Antibody Fv design against a Spirochaetales dTDP-4-dehydrorhamnose 3,5-epimerase

The target was dTDP-4-dehydrorhamnose 3,5-epimerase from Spirochaetales.

Target sequence: MPFTFTPGPLAGLVLIEPRRFPDGRGWFQEGYKRSDFVQAGIRENFVQDNLSRSSKGTLRGLHFQKGASAQGKLVSVLAGAVWDVAVDIRPDSPTKGQWFGVELTADLPRLFYIPPGFAHGFVALQDDTLYNYKCTAEYHKASEGGIVWNDLTLAIKWPLTEVQVSDKDGVLPTWKEFWS

Starting Fv, with the heavy chain (HC) and light chain (LC) each numbered sequentially: VH: DVQLQESGPSLVKPSQTLSLTCSVTGDSDTDSAWSWIRKFPGNRLEYMGYVLIDGKTKYNPSLKSRISITRDTSKNQYYLDLNSVTTEDTATYYCANMADIYWGQGTLVTVSA VL: DIVLTQSPATLSVTPGNSVSLSCRASQSIGNQLHWYQQKSHESPRLLIKFASQRLSGIPSRFSGSGSGTDFTLSINSVETEDFGMYFCQQRYNKPFTFGGGTKLEIK

Here is the predicted structure of the unmutated complex.
């Protein structure tokens, strides 16, 4: 089995453990295989891959796209580690406003699938963290939305007290402002 | 390379509306929030409020009944209106972006009869 | 609102000596604190963001430290161009607030 799929605690989230094949030169791993993902219920096509390199404490999010451009995301860490967060923003969800955070590292390979309808962010736990995510819709600037990372209603428990956010991310709406 | 310039009257009578314009030139991130800050005599700074790209505003609660911040994207201008001013509103007024990198030069507004 | 208390209000120093300026927050703000310099007849200038990150072009004699509620701006070997006002600002919660300032003046 090249992948093990485990449902996350909020409906639609999936944790994915790829099988890694070590040998004396290093290791090999399948990073994504459409047939296995479709069989596990992840049926969307991934149409854009994004990569970033971040220093420790870099916090990006919480981001989403609205409407027809809404994105599912498949997150992996190629080097370093992150604390990766998904917030349920689906209007009719019984878990609306709840969040789930998970540590993803390059050394313990695990992927995180976040379906459309979640706001997404992460904080880099190490310098030189290489972060990859596949998106089910392309970037669409007019559809961008977000919720501020330190919102008091969501009360996300970030594992670092010293973080760096972009100016844009620092002034995103609160949870209450987003729904008003 | 972004430049901000405040303009408006330097003298306003009590009970009138103080109206200022911030003109922005150069390359800028159009997704930035733009803000107004004032510095009173005695060097106290007060963050007055901001306007987001989508037009939503956030005002300092101490000013919320008197303040309006608006934008005209076609002119790349941002406006401050402060109603019912008193001599306590005498200050140097700055516009700035939320990145804290680009500030206007400031304009002194005196409120006196 | 989060209140920032700066001390001392005025600090007199001979050029070449080192100083530390204090900023204390009324609640924990993590590292979400910026330091500004304002010289006479100039706009505020951002020196340090996120408590300790010096902006490009700011001399290395400026450094910031602290987290939570207690923050310090240090100036090693003060130069004559350093005299002026220094403000801290928190960006943890809206409205963003400033400290009352410290005036650094020649002794």
């Amino acid at each position: 089995m090249p992948f093990t799929f485990t449902p996350g605690p909020l409906a639609g989230l999936v944790l994915i453990e790829p099988r890694r094949f070590p040998d004396g030169r290093g290791w090999f791993q399948e990073g994504y295989k459409r047939s296995d993902f479709v069989q596990a219920g992840i049926r969307e096509n991934f149409v854009q891959d994004n990569l970033s390199r971040s220093s420790k404490g870099t916090l990006r999010g919480l981001h989403f796209q609205k409407g027809a451009s809404a994105q599912g995301k498949l997150v992996s860490v190629l080097a370093g580690a992150v604390w990766d967060v998904a917030v349920d923003i689906r209007p009719d969800s019984p878990t609306k406003g709840q969040w789930f955070g998970v540590e993803l590292t390059a050394d313990l390979p695990r992927l995180f699938y976040i379906p459309p309808g979640f706001a997404h962010g992460f904080v880099a736990l190490q310098d030189d963290t290489l972060y990859n995510y596949k998106c089910t819709a392309e970037y669409h600037k007019a559809s961008e939305g977000g919720i501020v990372w330190n919102d008091l209603t969501l009360a996300i428990k970030w594992p670092l007290t010293e973080v760096q956010v972009s100016d844009k991310d620092g002034v995103l709406p609160t949870w209450k402002e987003f729904w008003s | 390379d972004v430049q901000l310039q405040e303009s408006g009257p330097s003298l306003v009578k009590p009970s009138q509306t103080l109206s200022l314009t911030c003109s922005v030139t150069g390359d800028s991130d159009t997704d930035s929030a733009w803000s107004w800050i004032r510095k009173f005599p005695g060097n106290r700074l007060e963050y007055m409020g901001y306007v987001l790209i989508d037009g939503k505003t956030k005002y300092n609660p101490s000013l919320k009944s008197r303040i309006s911040i608006t934008r005209d994207t076609s002119k790349n201008q941002y406006y401050l209106d402060l109603n019912s001013v008193t001599t306590e509103d005498t200050a140097t007024y700055y516009c700035a972006n939320m990145a804290d990198i680009y500030w206007g030069q400031g304009t002194l507004v005196t409120v006196s009869a | 609102d989060i209140v920032l208390t700066q001390s001392p209000a005025t600090l007199s120093v001979t050029p070449g000596n080192s100083v530390s300026l204090s900023c204390r927050a009324s609640q924990s703000i993590g590292n979400q604190l910026h330091w500004y310099q304002q010289k006479s007849h100039e706009s505020p200038r951002l020196l340090i963001k996120f408590a300790s990150q010096r902006l490009s072009g700011i001399p290395s004699r400026f450094s910031g430290s602290g987290s939570g509620t207690d923050f310090t701006l240090s100036i090693n070997s003060v130069e004559t161009e350093d005299f002026g006002m220094y403000f801290c600002q928190q960006r943890y919660n809206k409205p963003f607030t400033f400290g009352g300032g410290t005036k650094l003046e020649i002794k």

All structures and effects on binding described here were computed, and none was measured.

The first variant, LC F50->I in CDR-L2, was predicted to be neutral. The phenylalanine had rested against target loop residues Q164 and V165, while the smaller isoleucine reached only Q164. Elsewhere, HC D31 and HC K58 lost their salt bridges to target K141 and E177, but HC Y50 and HC L52 moved against E177, the tyrosine adding a hydrogen bond. These gains and losses may have offset each other. The starting design was kept.

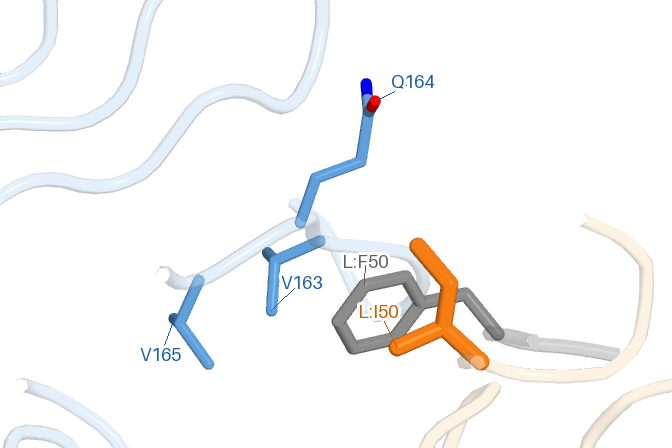
LC F50->I beside target V163, Q164 and V165, with the old side chain in gray, the new one in orange and the target's residues in blue. Here and below, any dashes link polar atoms that lie close in one sampled model; the discussion ignores those that don't recur across predictions.

Combining LC F50->I with LC F96->W in CDR-L3 was predicted to destabilize the complex severely. No reliable binding pose emerged, so the new contacts could not be read. Because the isoleucine alone had been tolerated, suspicion fell on the tryptophan, although it was not tried separately. LC F96 had lain against target V171, where a larger ring may not have fitted.

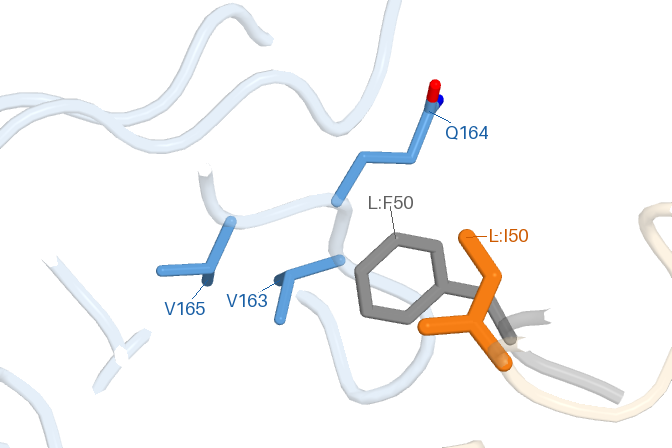
LC F50->I with target V163, Q164 and V165.

With LC N31->S and LC K94->E, predicted affinity fell sharply, and the Fv could not be placed with confidence. LC N31, in CDR-L1, had touched target E162 and hydrogen-bonded to the backbone of V163. LC K94, in CDR-L3, had contacted target V171, bonded to the L172 backbone and formed a salt bridge with E177. Serine may have been too short for the asparagine's role, and glutamate would have brought a negative charge toward E177. Either could have been responsible.

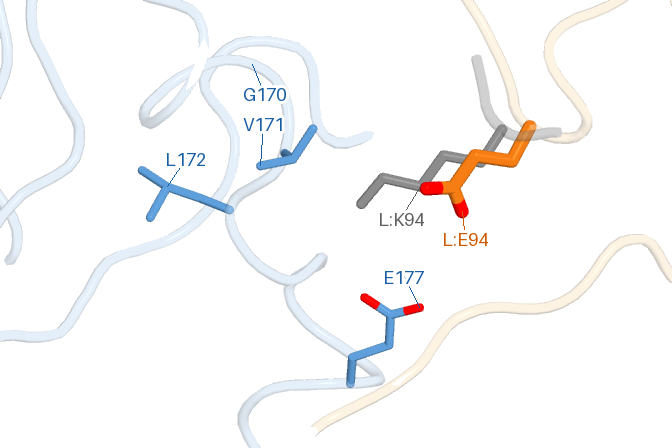
LC K94->E laid onto the earlier design's pose, near target G170, V171, L172 and E177.

A variant carrying HC K58->N in CDR-H2 and LC K94->Q underperformed badly in silico and also gave no dependable pose. Each lysine had been paired with target E177. Replacing them with neutral amides plausibly left that carboxylate without a positive partner, though the variant did not show how much either lysine mattered alone.

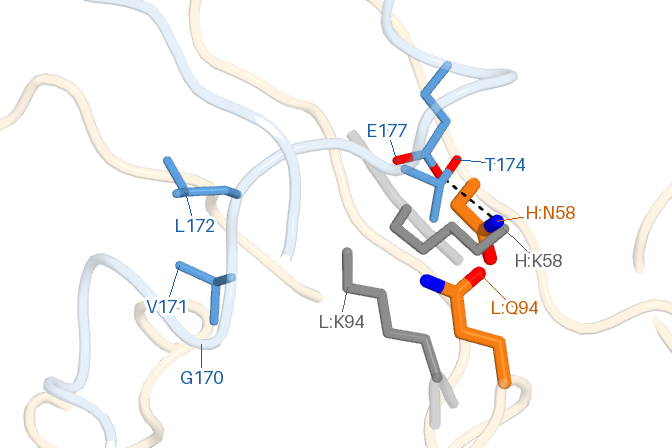
HC K58->N and LC K94->Q with target G170, V171, L172, T174 and E177.

HC M98->L in CDR-H3, together with LC N93->Y in CDR-L3, was predicted to stabilize the complex. The methionine had contacted target V171, whereas the branched leucine covered D167 as well, on the same short helix. LC N93 had only grazed target N150 and L152, but the tyrosine settled against L152, a suitable nonpolar partner for its ring. Neighboring LC Y92 also gained contact with target W149. Closer packing at either site could explain the gain. Both changes were carried forward in what became the best design so far.

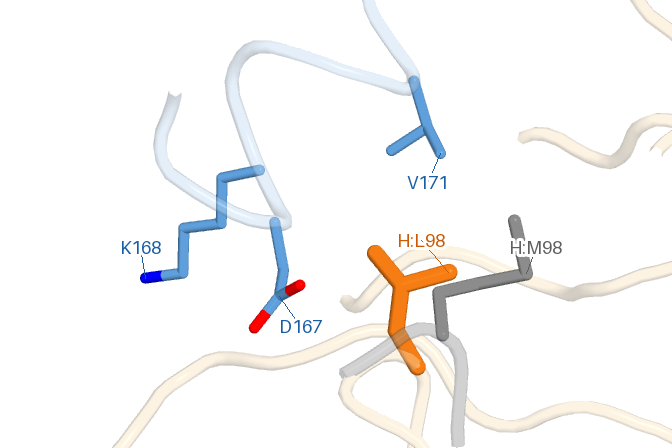
HC M98->L next to target D167, K168 and V171.

On that background, LC R91->S in CDR-L3 was predicted to be strongly deleterious. The arginine had made only glancing contact with target D167, yet the serine variant had no credible pose. So light a contact did not explain the loss. The arginine may have complemented the nearby negative charge or supported the surrounding binder loops, and it was retained.

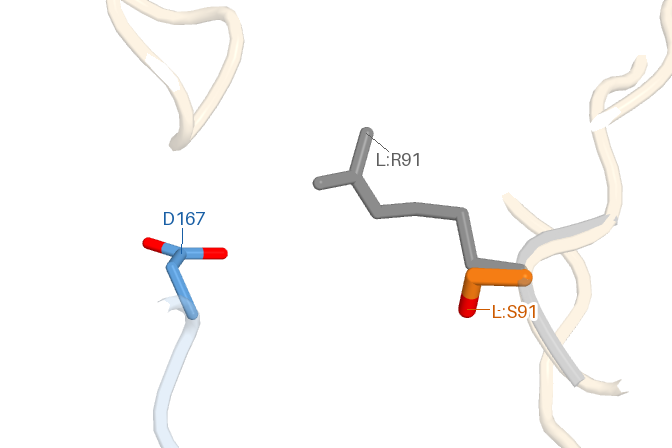
LC R91->S superimposed on the earlier design's pose, beside target D167.

Pairing HC L98->H with LC N31->Y was expected to reduce affinity greatly, and the model again failed to settle on a pose. Histidine put a polar ring where leucine had covered target D167 and V171. Tyrosine put a bulky one where a small amide had fitted against target E162 and bonded to the V163 backbone. Both were plausible causes, and neither change was kept.

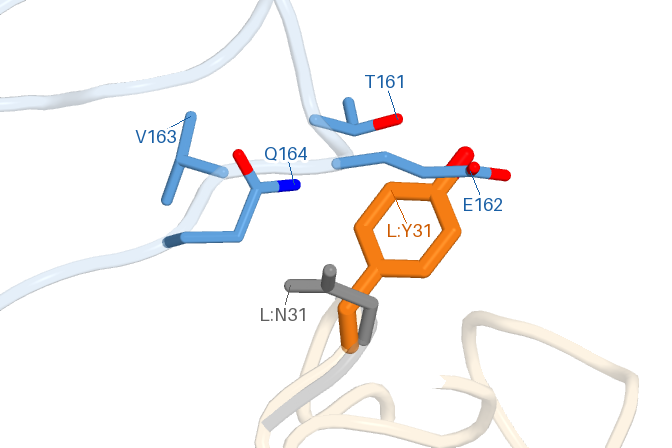
LC N31->Y overlaid on the earlier design's pose, with target T161, E162, V163 and Q164.

The single change LC G30->Q in CDR-L1 was predicted to be beneficial. Glycine, having no side chain, had hardly reached target T161, while glutamine lay against it. A long, uncharged polar side chain probably suited this threonine, extending the contact along the target loop already held by LC N31 and LC Q32. This variant became the best design so far.

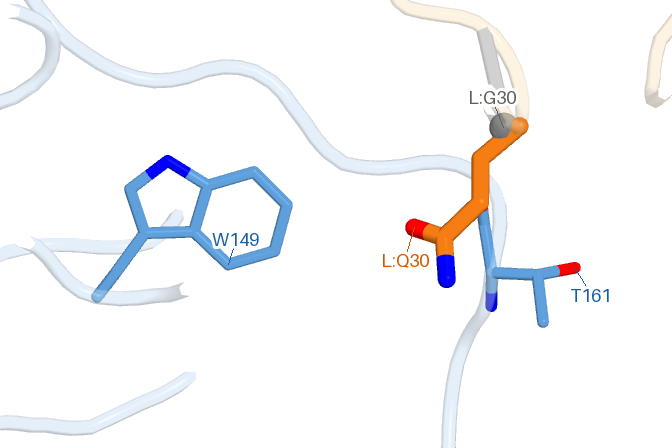
LC G30->Q near target W149 and T161.

Predicted affinity rose again with HC A99->S in CDR-H3 and LC K94->Q. Both positions loosened their contacts: the serine only brushed target D167, which the alanine had pressed against, and the glutamine skimmed G170 and V171, where the lysine had rested on V171. LC Y93 did gain contact with target N150, but the contacts gave no full explanation, and neither change could be credited alone.

Unlike in the earlier variant containing LC K94->Q, HC K58 was still present. LC K94 had also already lost its salt bridge to target E177 in the parent design, so removing its charge may have cost little. Both changes joined the best design so far.

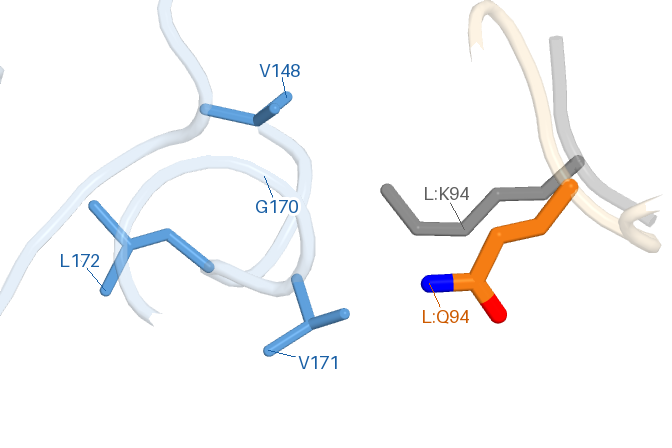
LC K94->Q among target V148, G170, V171 and L172.

HC I101->G, at the end of CDR-H3, was predicted to destabilize the complex. Neither residue made lasting contact with the target. The loss came despite added contacts from HC I53 to target K141 and from HC K58 to E177, and a backbone hydrogen bond between HC S99 and target D167. The interface therefore did not account for it. Glycine may have made the short loop too flexible or removed packing within the Fv, and the isoleucine stayed.

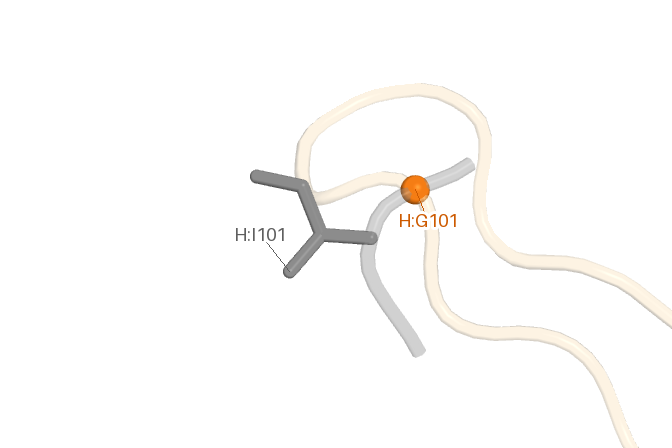
HC I101->G, with no target residue close enough to be drawn.

Introducing HC T30->E and HC A33->V in CDR-H1 left predicted affinity essentially unchanged. The threonine's hydrogen bond to target K141 gave way to a salt bridge, with the glutamate also lying along the lysine. HC position 33 had no persistent target contact as either alanine or valine. Since HC D31 already offered K141 a negative charge, another may have added little. Neither change was adopted.

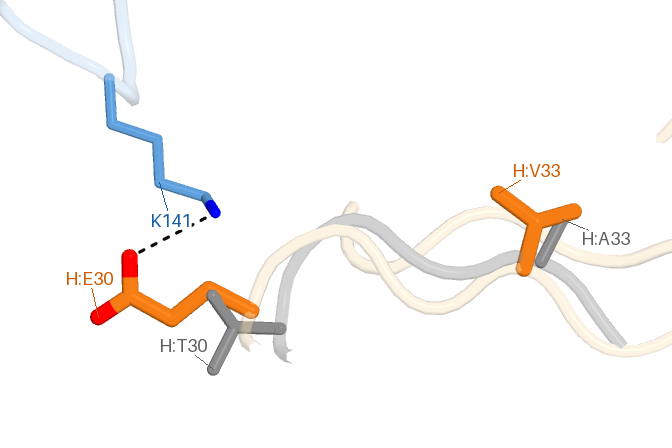
HC T30->E and HC A33->V with target K141.

HC T30->E by itself was likewise predicted to be neutral. The glutamate again replaced the hydrogen bond to target K141 with a salt bridge. LC R91 gained a salt bridge to target D167, while HC Y50 lost its hydrogen bond to the V171 backbone. The matching outcomes suggested that K141 was served about equally by either polar partner, and that the valine had not been masking a benefit. The best design so far stood.

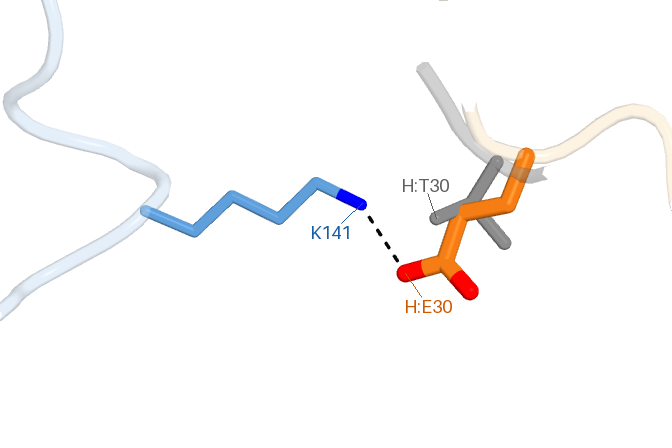
HC T30->E beside target K141.

The variant with LC F50->H and LC Q94->D underperformed in silico. Histidine preserved the phenylalanine's contacts with target Q164 and V165 and added a hydrogen bond to the V165 backbone. The aspartate, replacing a glutamine that had lightly touched target G170 and V171, sat close to the like charge of E177. LC Y93 also lost contact with target N150, although HC S99 moved against D167. Repulsion seemed the likeliest cause, consistent with the earlier variant containing LC K94->E, but neither acidic change was tried alone. The pair was dropped.

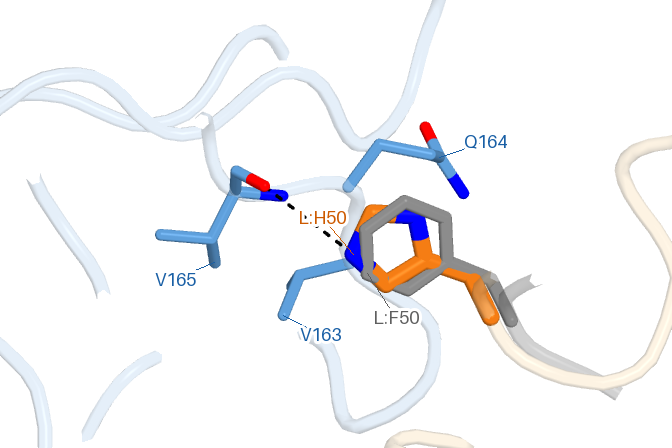
LC F50->H alongside target V163, Q164 and V165.

HC L98->A was expected to reduce affinity. Leucine had spanned target D167 and V171, whereas alanine scarcely touched D167 and no longer reached V171. New contacts from HC L52 to target V171, HC K58 to E177 and HC S99 to D167 did not appear to compensate. Read alongside the methionine and histidine variants, this suggested a need for a sizable nonpolar side chain, and leucine was retained.

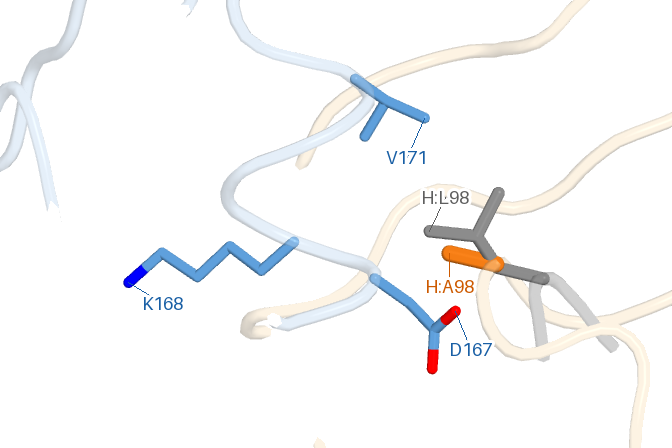
HC L98->A facing target D167, K168 and V171.

HC Y50->D in CDR-H2, combined with LC F50->L, was predicted to be highly deleterious and yielded no trustworthy pose. HC Y50 had both covered target V171 and hydrogen-bonded to its backbone. Aspartate lacked that reach and nonpolar surface, and brought negative charge to the region near target E177. Leucine removed the ring that had lain on target Q164 and V165. The earlier tolerance of isoleucine there made the HC change the stronger suspect, without isolating it.

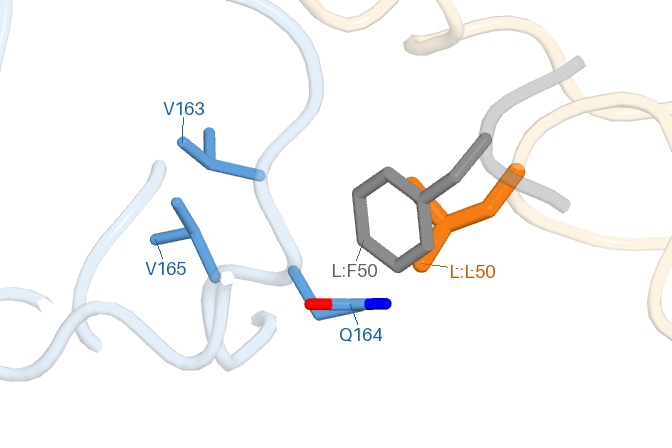
LC F50->L with target V163, Q164 and V165.

The best design overall carried HC M98->L, HC A99->S, LC G30->Q, LC N93->Y and LC K94->Q. It far outperformed the starting design in silico and had a confidently modelled interface.

Final sequence: VH: DVQLQESGPSLVKPSQTLSLTCSVTGDSDTDSAWSWIRKFPGNRLEYMGYVLIDGKTKYNPSLKSRISITRDTSKNQYYLDLNSVTTEDTATYYCANLSDIYWGQGTLVTVSA VL: DIVLTQSPATLSVTPGNSVSLSCRASQSIQNQLHWYQQKSHESPRLLIKFASQRLSGIPSRFSGSGSGTDFTLSINSVETEDFGMYFCQQRYYQPFTFGGGTKLEIK

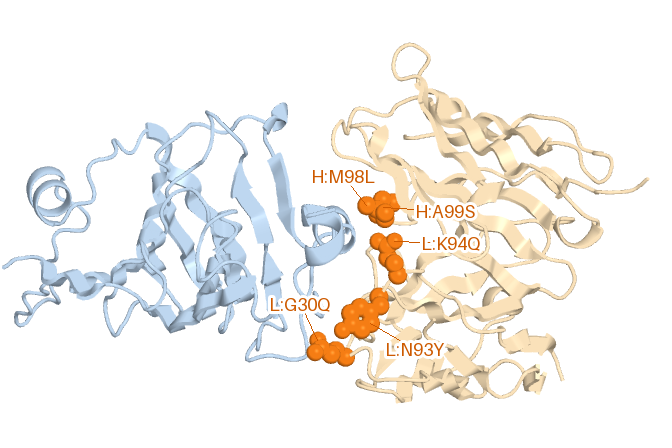
The whole final complex, with the target in pale blue, the binder in pale orange and the side chains that differ from the start as orange spheres.

Overall, the predictions favored nonpolar cover for target V171, supplied by HC L98, HC Y50 and LC F96. They favored LC Y92 and LC Y93 against target W149, N150 and L152. Along the target loop from T161 to V165, the preferred design used amides at LC Q30, N31, Q32 and Q53, with N31 and Q32 bonding to the V163 backbone, and a hydrophobic side chain at LC position 50. Complementary charges completed the interface: HC K58 with target E177, framework residue LC K49 with target D167, and HC D31 with target K141, which HC T30 also hydrogen-bonded.

The predictions argued against shrinking HC L98, HC I101 or LC R91, even though the last two made little or no target contact. Less certainly, since the evidence came from paired changes, they disfavored acidic residues at LC 94 and HC 50, removing both lysines near target E177, histidine at HC 98, tryptophan at LC 96 and replacing LC N31. An added salt bridge to target K141 brought no predicted gain, whereas the clearest single improvement came from extending a side chain to target T161.